The target is a HTH LytTR-type domain-containing protein from Bacteroidota.

Target sequence: MKKIPLHKDDIQLIRQTIFSATQYIFIPVERSFLRLFLCDIIWIEAAGSYVKFHTFHGIYLSLFNLKEAMNRLPADKFSRINQSVIINIIWIDWFDKDQMILANGLPFGFGKDGKKDLIQKIYIL

The starting design is a minibinder of 64 residues: SRRERRARRLAYRLARKYGLTAEELVLRIAAEPGMASEAFYLYLLLNPRGFSEAFRRWFREAVR

Predicted structure:
């Protein structure tokens, strides 16, 4: 069955609309600065003197610790759920009292203050 | 946000224009060169719990 391609004008409108709805940052990776939309960052992990940015495009190492990463990221969009992990809130699939599951299926546990931090940042009806 | 609501409305309008479900629209956008970030953003924005299990599995593989 043949797929009907999207019209060029619709592709451009989608791109422009998403760009205006999300933010981007530059992270240092080796000798370069890499542009990432915030939504491309899935989760961030402590790795010694570095942090790993787990992204849609792969894993990037940056010379920060998690405290520095949290200070530089939008606090309303990211939550440090335990001592080793920062989660991008938009990627959360679901969570309960014990664990969080991201849209990619990865499970994480909450640290002592991690659930409180998350709940302060999300809208619960 | 207003910008997120606008993006959601656009996605549903385009899905209707092309005769697609929201899931099918996201797949079509993901197939366009250089549009992977936009497709993932829309996937998250359009409530992935409402998408099929097969698509959610495919999506998990794509973000590895």
């Amino acid at each position: 069955m043949k797929k009907i391609p999207l019209h060029k004008d619709d592709i451009q409108l989608i791109r422009q609309t998403i760009f205006s709805a999300t933010q981007y940052i530059f992270i240092p990776v080796e000798r370069s600065f890499l542009r990432l939309f915030l939504c491309d960052i899935i989760w961030i992990e402590a790795a010694g003197s570095y942090v790993k940015f787990h992204t849609f495009h792969g894993i990037y190492l940056s010379l920060f610790n998690l405290k520095e990463a949290m200070n530089r990221l939008p606090a309303d969009k990211f939550s440090r759920i335990n001592q080793s992990v920062i989660i991008n809130i938009i990627w959360i699939d679901w969570f309960d009292k014990d664990q969080m599951i991201l849209a990619n299926g990865l499970p994480f546990g909450f640290g002592k203050d991690g659930k409180k931090d998350l709940i302060q940042k999300i809208y619960i009806l | 946000s207003r910008r997120e609501r606008r993006a959601r409305r656009l996605a549903y309008r385009l899905a209707r224009k092309y005769g697609l479900t929201a899931e099918e629209l996201v797949l079509r956008i993901a197939a366009e060169p250089g549009m992977a970030s936009e497709a993932f953003y829309l996937y998250l924005l359009l409530n992935p719990r409402g998408f099929s299990e097969a698509f959610r599995r495919w999506f998990r593989e794509a973000v590895r």

The site spans a target helix bearing Asp10, Ile14, Arg15 and Ile18, the loop preceding it, and a largely nonpolar patch around Phe56 and Trp91. No experimental measurements are used here: structures and binding effects alike are computed. Each design is compared with the parent sequence, meaning the best so far.

## Design 1: position 14

Binder Leu14, in helix 1, rests against target Asp10 and Ile14. Mutating leucine 14 to tryptophan lowers predicted binding. No reliable pose emerges, perhaps because the indole is too bulky for this spot.

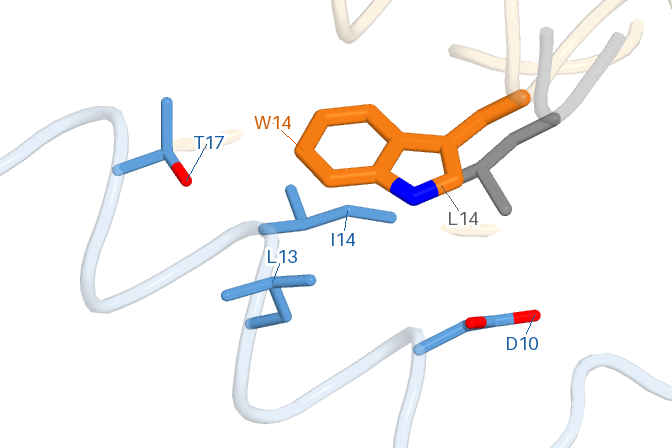
Leucine 14 to tryptophan near target Asp10 and Ile14, with the old side chain gray, the new one orange and target residues blue. Dashes in these pictures mark polar contacts in a single prediction; the discussion ignores those that don't recur across predictions.

## Design 2: position 47

Binder Asn47 lies in a loop, without lasting target contact. With asparagine 47 to phenylalanine in place, the target is predicted to be engaged about as well as before. The ring also finds no steady partner, and the parent sequence stays.

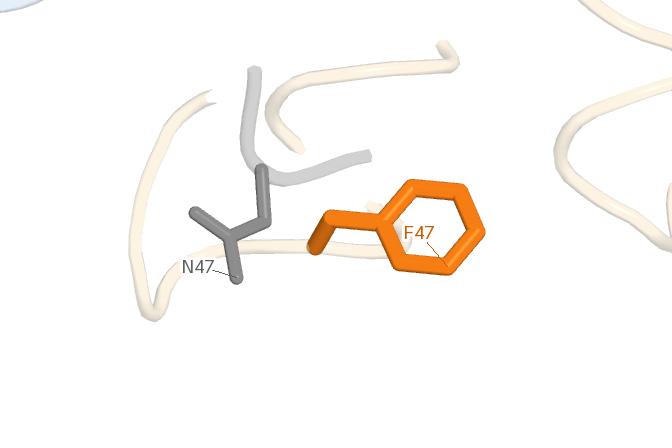
Asparagine 47 to phenylalanine, with no target residue close enough to draw.

## Design 3: positions 37 and 60

Binder Ser37 (helix 3) hydrogen-bonds to target Asp40, and binder Arg60 (helix 4) leans on target Asn104. On mutating serine 37 to isoleucine and arginine 60 to glutamine, predicted affinity decreases. The pose becomes uncertain. Isoleucine cannot replace the hydroxyl's bond, though either mutation could be responsible.

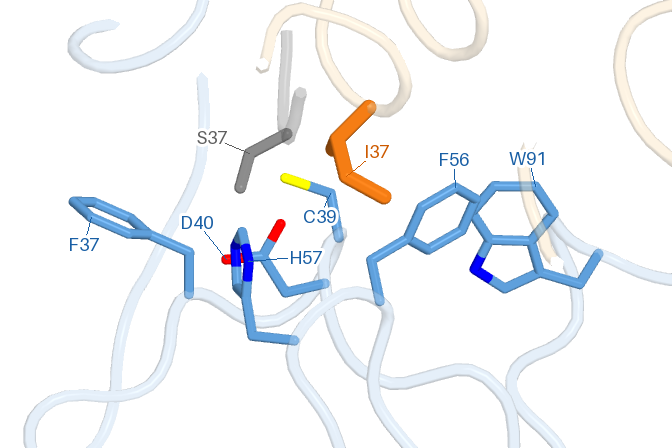
Serine 37 to isoleucine near target Phe37, Asp40 and His57.

## Design 4: positions 14 and 32

Binder Leu14 meets target Asp10 and Ile14, while the binder's loop residue Glu32 covers target Ile11. Relative to the parent sequence, leucine 14 to methionine with glutamate 32 to alanine is predicted to bind worse. No dependable complex results. Methionine may fit less snugly, or alanine may leave target Ile11 uncovered.

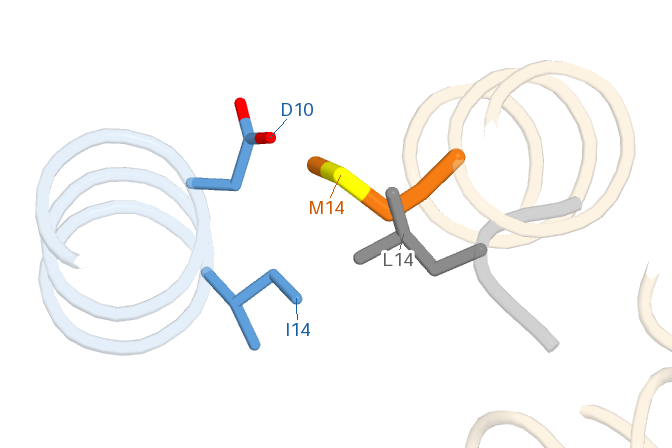
Leucine 14 to methionine beside target Asp10 and Ile14.

## Design 5: positions 32, 38 and 41

Binder Glu32 touches target Ile11, binder Glu38 touches target Ile18, and binder Tyr41 covers target Ile18, Cys39 and Ile90. The mutations are glutamate 32 to aspartate, glutamate 38 to aspartate and tyrosine 41 to glutamine. The variant is predicted to associate less readily, and its placement is unresolved. All three remove carbon surface facing isoleucines, a plausible shared cause.

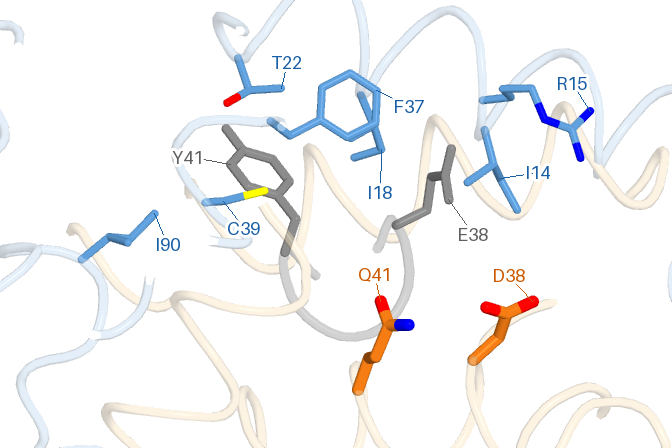
Tyrosine 41 to glutamine and glutamate 38 to aspartate, overlaid on the earlier pose near target Ile18, Cys39 and Ile90.

## Design 6: positions 3 and 63

Binder Arg3 hydrogen-bonds to the target's Ser20 backbone and touches its Ala21; binder Val63, in helix 4, meets target Phe56. With arginine 3 to glutamine and valine 63 to phenylalanine, estimated affinity is close to that of the parent sequence, which is retained. Both positions keep their partners, though the hydrogen bond goes, and binder Leu20 reaches target Lys3. Small effects may cancel.

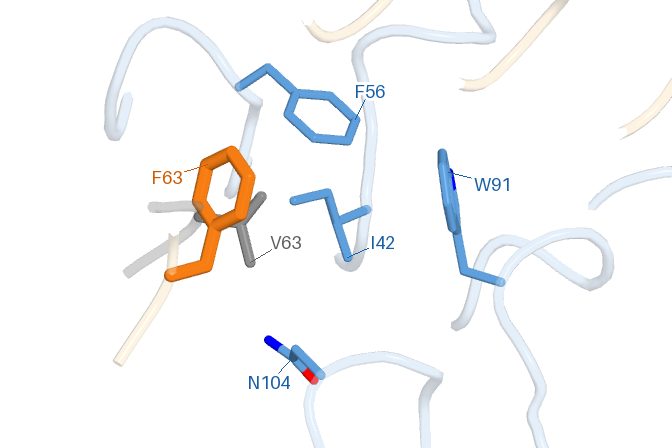
Valine 63 to phenylalanine near target Ile42, Phe56 and Trp91.

## Design 7: positions 35 and 63

The binder's loop residue Met35 lies across target Ile11, Ile14 and Arg15, and binder Val63 touches target Phe56. Mutating methionine 35 to tryptophan and valine 63 to tryptophan sends predicted binding down. The complex cannot be modelled reliably; either large, rigid ring might obstruct a close approach.

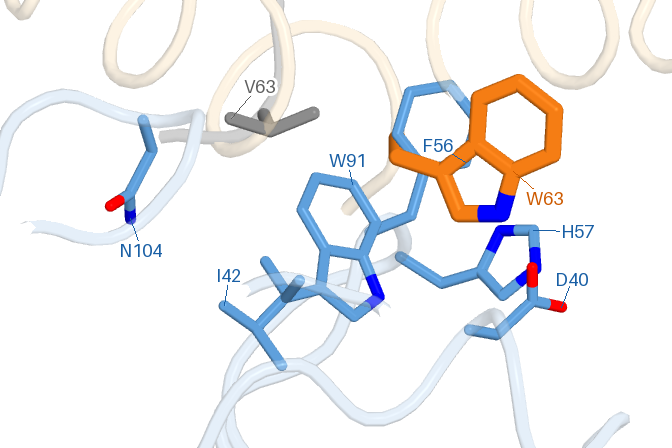
Valine 63 to tryptophan, overlaid on the earlier pose near target Ile42 and Phe56.

## Design 8: positions 17 and 25

Binder Lys17 forms a salt bridge with target Asp10, and binder Leu25, in helix 2, grazes target Leu6. With lysine 17 to arginine and leucine 25 to glutamine in place, modelled engagement is poorer. No clear pose remains. Arginine preserves the charge, so its different shape or the loss of leucine's nonpolar surface may matter.

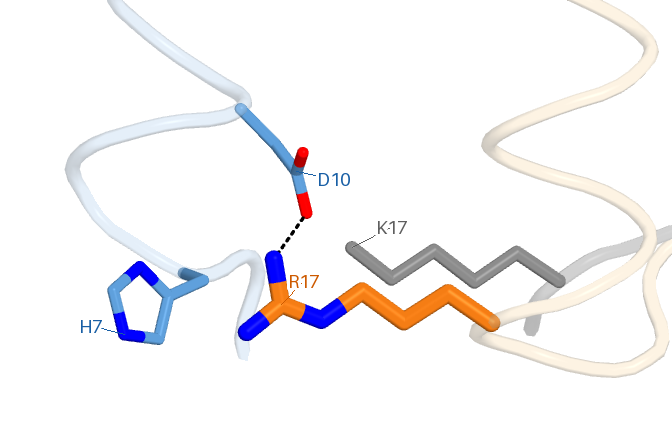
Lysine 17 to arginine beside target His7 and Asp10.

## Design 9: position 18

Binder Tyr18 sits against target Leu6 and Asp10, hydrogen-bonding to Asp10 and the His7 backbone. On mutating tyrosine 18 to valine, affinity is expected to decrease. The pose is again uncertain, probably because valine offers neither the ring's reach nor its hydroxyl.

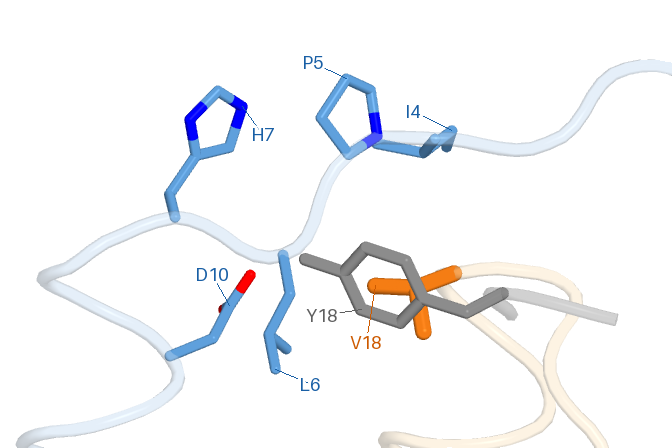
Tyrosine 18 to valine near target Leu6, His7 and Asp10.

## Design 10: positions 3, 40 and 56

Binder Arg3 bonds to the target's Ser20 backbone, binder Phe40 contacts target Phe56 and Trp91, and binder Arg56 pairs with target Asp93. Together, arginine 3 to aspartate, phenylalanine 40 to alanine and arginine 56 to lysine are predicted to bind far better, giving a new parent sequence.

Binder Asp3 rests on target Ser20 and Ala21 without the hydrogen bond, Ala40 still touches both rings, and Lys56 keeps the salt bridge. The binder's Phe55, Trp58 and Phe59 gain contacts with target Trp91, Phe56 and Ile42, respectively. Alanine may let helix 4 settle closer, but no mutation can be credited alone.

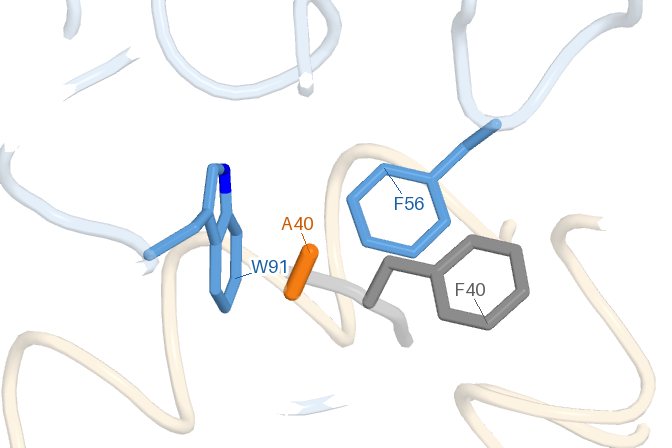
Phenylalanine 40 to alanine facing target Phe56 and Trp91.

## Design 11: position 42

Binder Leu42, in helix 3, packs against target Ile18. With leucine 42 to glutamine, the target is predicted to associate far less readily. Glutamine only brushes target Ile14, and binder Ser37 leaves target Phe37. New contacts from binder Met35 and Glu38 to target Arg15, including a salt bridge, apparently cannot repay the lost hydrophobic packing.

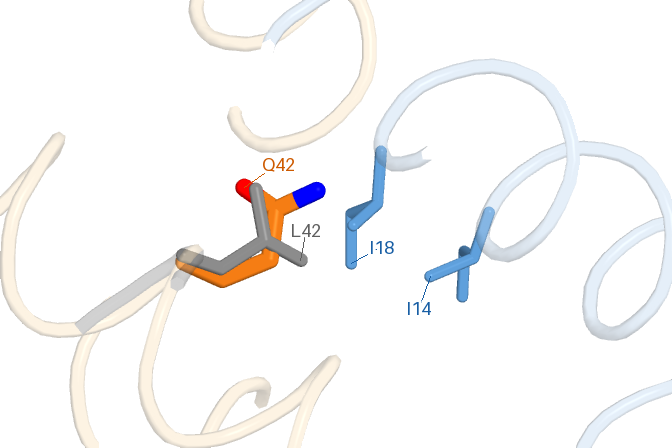
Leucine 42 to glutamine near target Ile14 and Ile18.

## Design 12: position 29

Binder Ile29, in helix 2, presses on target Ile14. The isoleucine 29 to valine variant has higher estimated affinity and becomes the parent sequence. Valine only lightly touches target Leu6 and Ile14. The contacts do not explain the gain, though a smaller side chain might ease crowding.

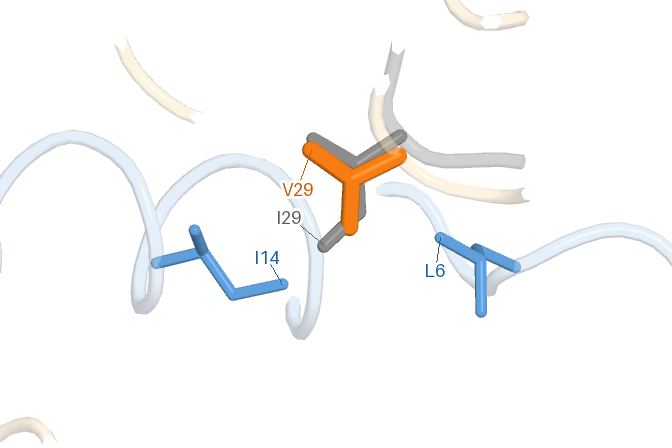
Isoleucine 29 to valine near target Leu6 and Ile14.

## Design 13: position 63

Binder Val63 now contacts target Ile42 and Phe56. Mutating valine 63 to phenylalanine, this time alone, reduces predicted binding. The ring adds target Thr55, but binder Ala62 loses target Phe56. The extra bulk may displace the helix end, a cost possibly absent or masked in design 6.

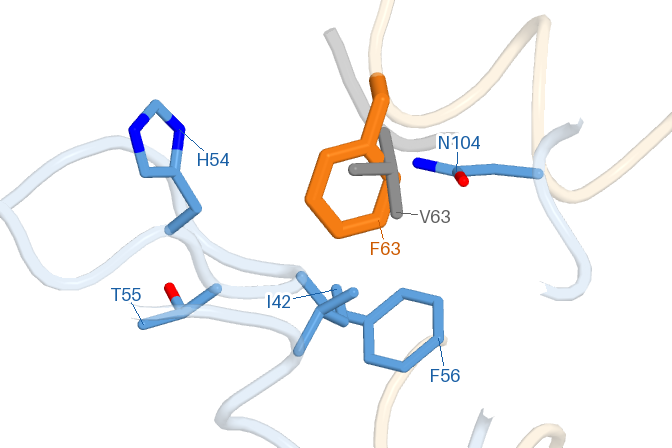
Valine 63 to phenylalanine near target Ile42, Thr55 and Phe56.

## Design 14: positions 6 and 51

Binder Arg6 skims target Thr17, and the binder's loop residue Phe51 covers target Trp91, Asp93 and Ala103. With arginine 6 to valine and phenylalanine 51 to leucine in place, predicted engagement is far worse. Valine still skims Thr17, leucine loses Asp93, and binder Asp3 leaves target Ser20, although binder Glu38 gains a salt bridge to target Arg15. The missing aromatic face is a plausible cause, but is not tested alone.

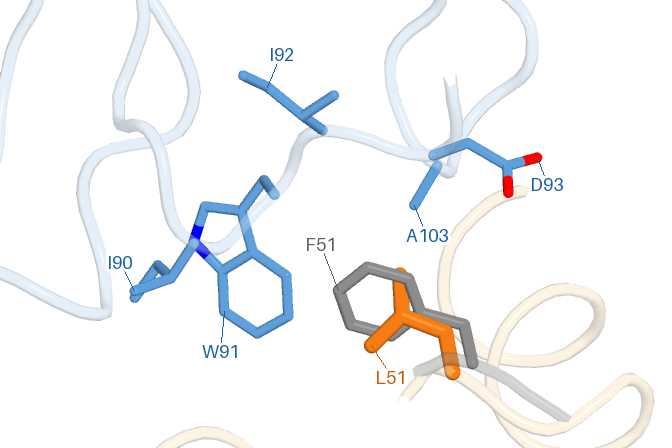
Phenylalanine 51 to leucine near target Trp91, Asp93 and Ala103.

## Design 15: positions 30 and 47

Neither binder Ala30, in helix 2, nor binder Asn47 holds a steady target contact. On mutating alanine 30 to glycine and asparagine 47 to phenylalanine, predicted affinity increases, and both are carried forward. Neither new residue engages the target steadily, but binder Ala36 gains target Phe56 and binder Glu38 gains target Phe37, suggesting an indirect adjustment. Phe47 alone was neutral, which hints at glycine, although the parent sequence has since changed.

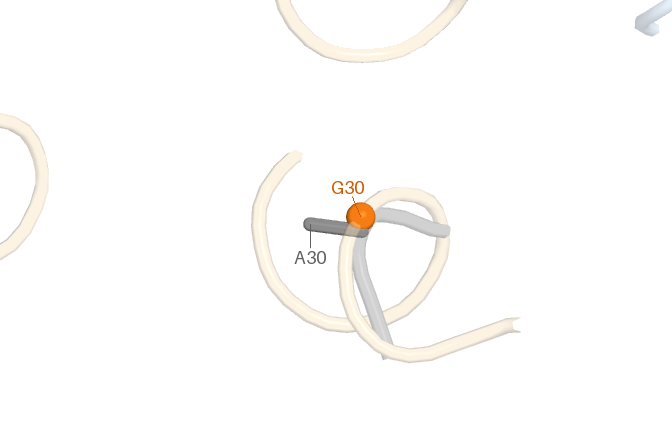
Alanine 30 to glycine, with no target residue near enough to draw.

## Design 16: positions 38 and 59

Binder Glu38 lies along target Ile14, Arg15, Ile18 and Phe37; binder Phe59 nestles among target Ile42, Phe56, Trp91, Ala103 and Asn104. Glutamate 38 to tryptophan with phenylalanine 59 to aspartate is predicted to bind far worse. Tryptophan trades Ile14 and Phe37 for Ala21 and Cys39, aspartate merely grazes Phe56, and neighboring contacts rearrange. A short, charged side chain probably suits this hydrophobic pocket poorly, though tryptophan may share the blame.

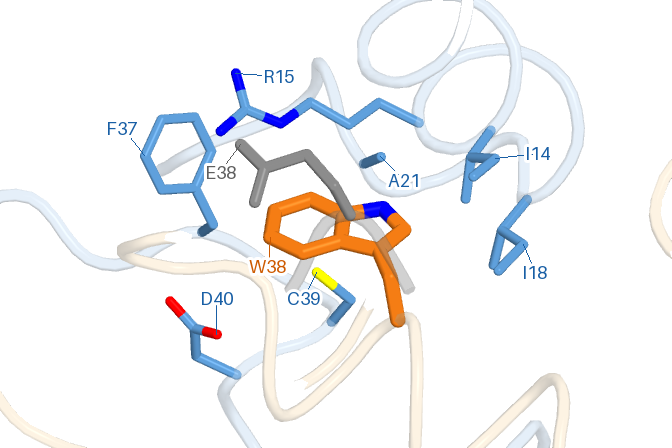
Glutamate 38 to tryptophan near target Arg15, Ile18, Ala21 and Cys39.

## Design 17: positions 6 and 38

Binder Arg6 brushes target Thr17, while binder Glu38 spans target Ile14, Arg15, Ile18 and Phe37. With arginine 6 to glutamine and glutamate 38 to serine, the target is expected to associate less readily. Glutamine still brushes Thr17, but serine retains only Ile18. Binder Tyr41 gains a hydrogen bond to the target's Ala21 backbone, while binder Ser37 loses one to target His57. Serine may be too short, though the mutations are not separated.

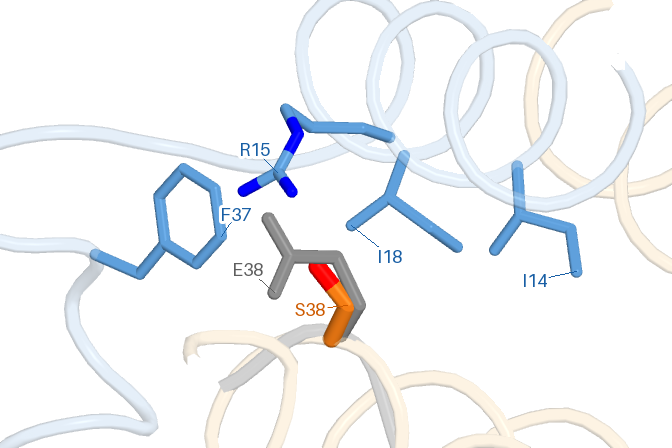
Glutamate 38 to serine near target Ile14, Arg15, Ile18 and Phe37.

## What the target favors

Design 15 is the best overall, predicted to bind far better than the start. It carries binder Asp3, Val29, Gly30, Ala40, Phe47 and Lys56.

Final sequence: SRDERRARRLAYRLARKYGLTAEELVLRVGAEPGMASEAAYLYLLLFPRGFSEAFKRWFREAVR

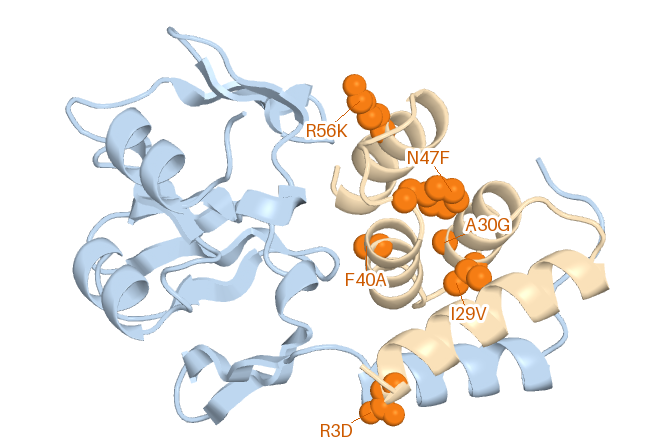
The final complex, with the target pale blue, the binder pale orange and side chains differing from the start as orange spheres.

Along the target's Asp10 to Ile18 helix, the predictions favor leucine at binder positions 14 and 42, a hydrogen-bonding tyrosine at 18 and a compact valine at 29. With less certainty, since these were mutated only in combination, they favor keeping binder Lys17 opposite target Asp10, Ser37 opposite target Asp40, and the longer Met35, Glu38 and Tyr41 against the target's isoleucines.

Around target Phe56 and Trp91, the predictions favor aromatic rings at binder positions 51 and 59, small side chains at 40 and 63, and a positive charge at 56 facing target Asp93. Of these, only position 63 is tested alone.

The mutations to avoid, by these predictions, add bulk at binder positions 14 or 63, strip the ring and hydroxyl from 18, or put polar groups at 42 and probably 59. An extra salt bridge is not expected to make up for lost nonpolar packing.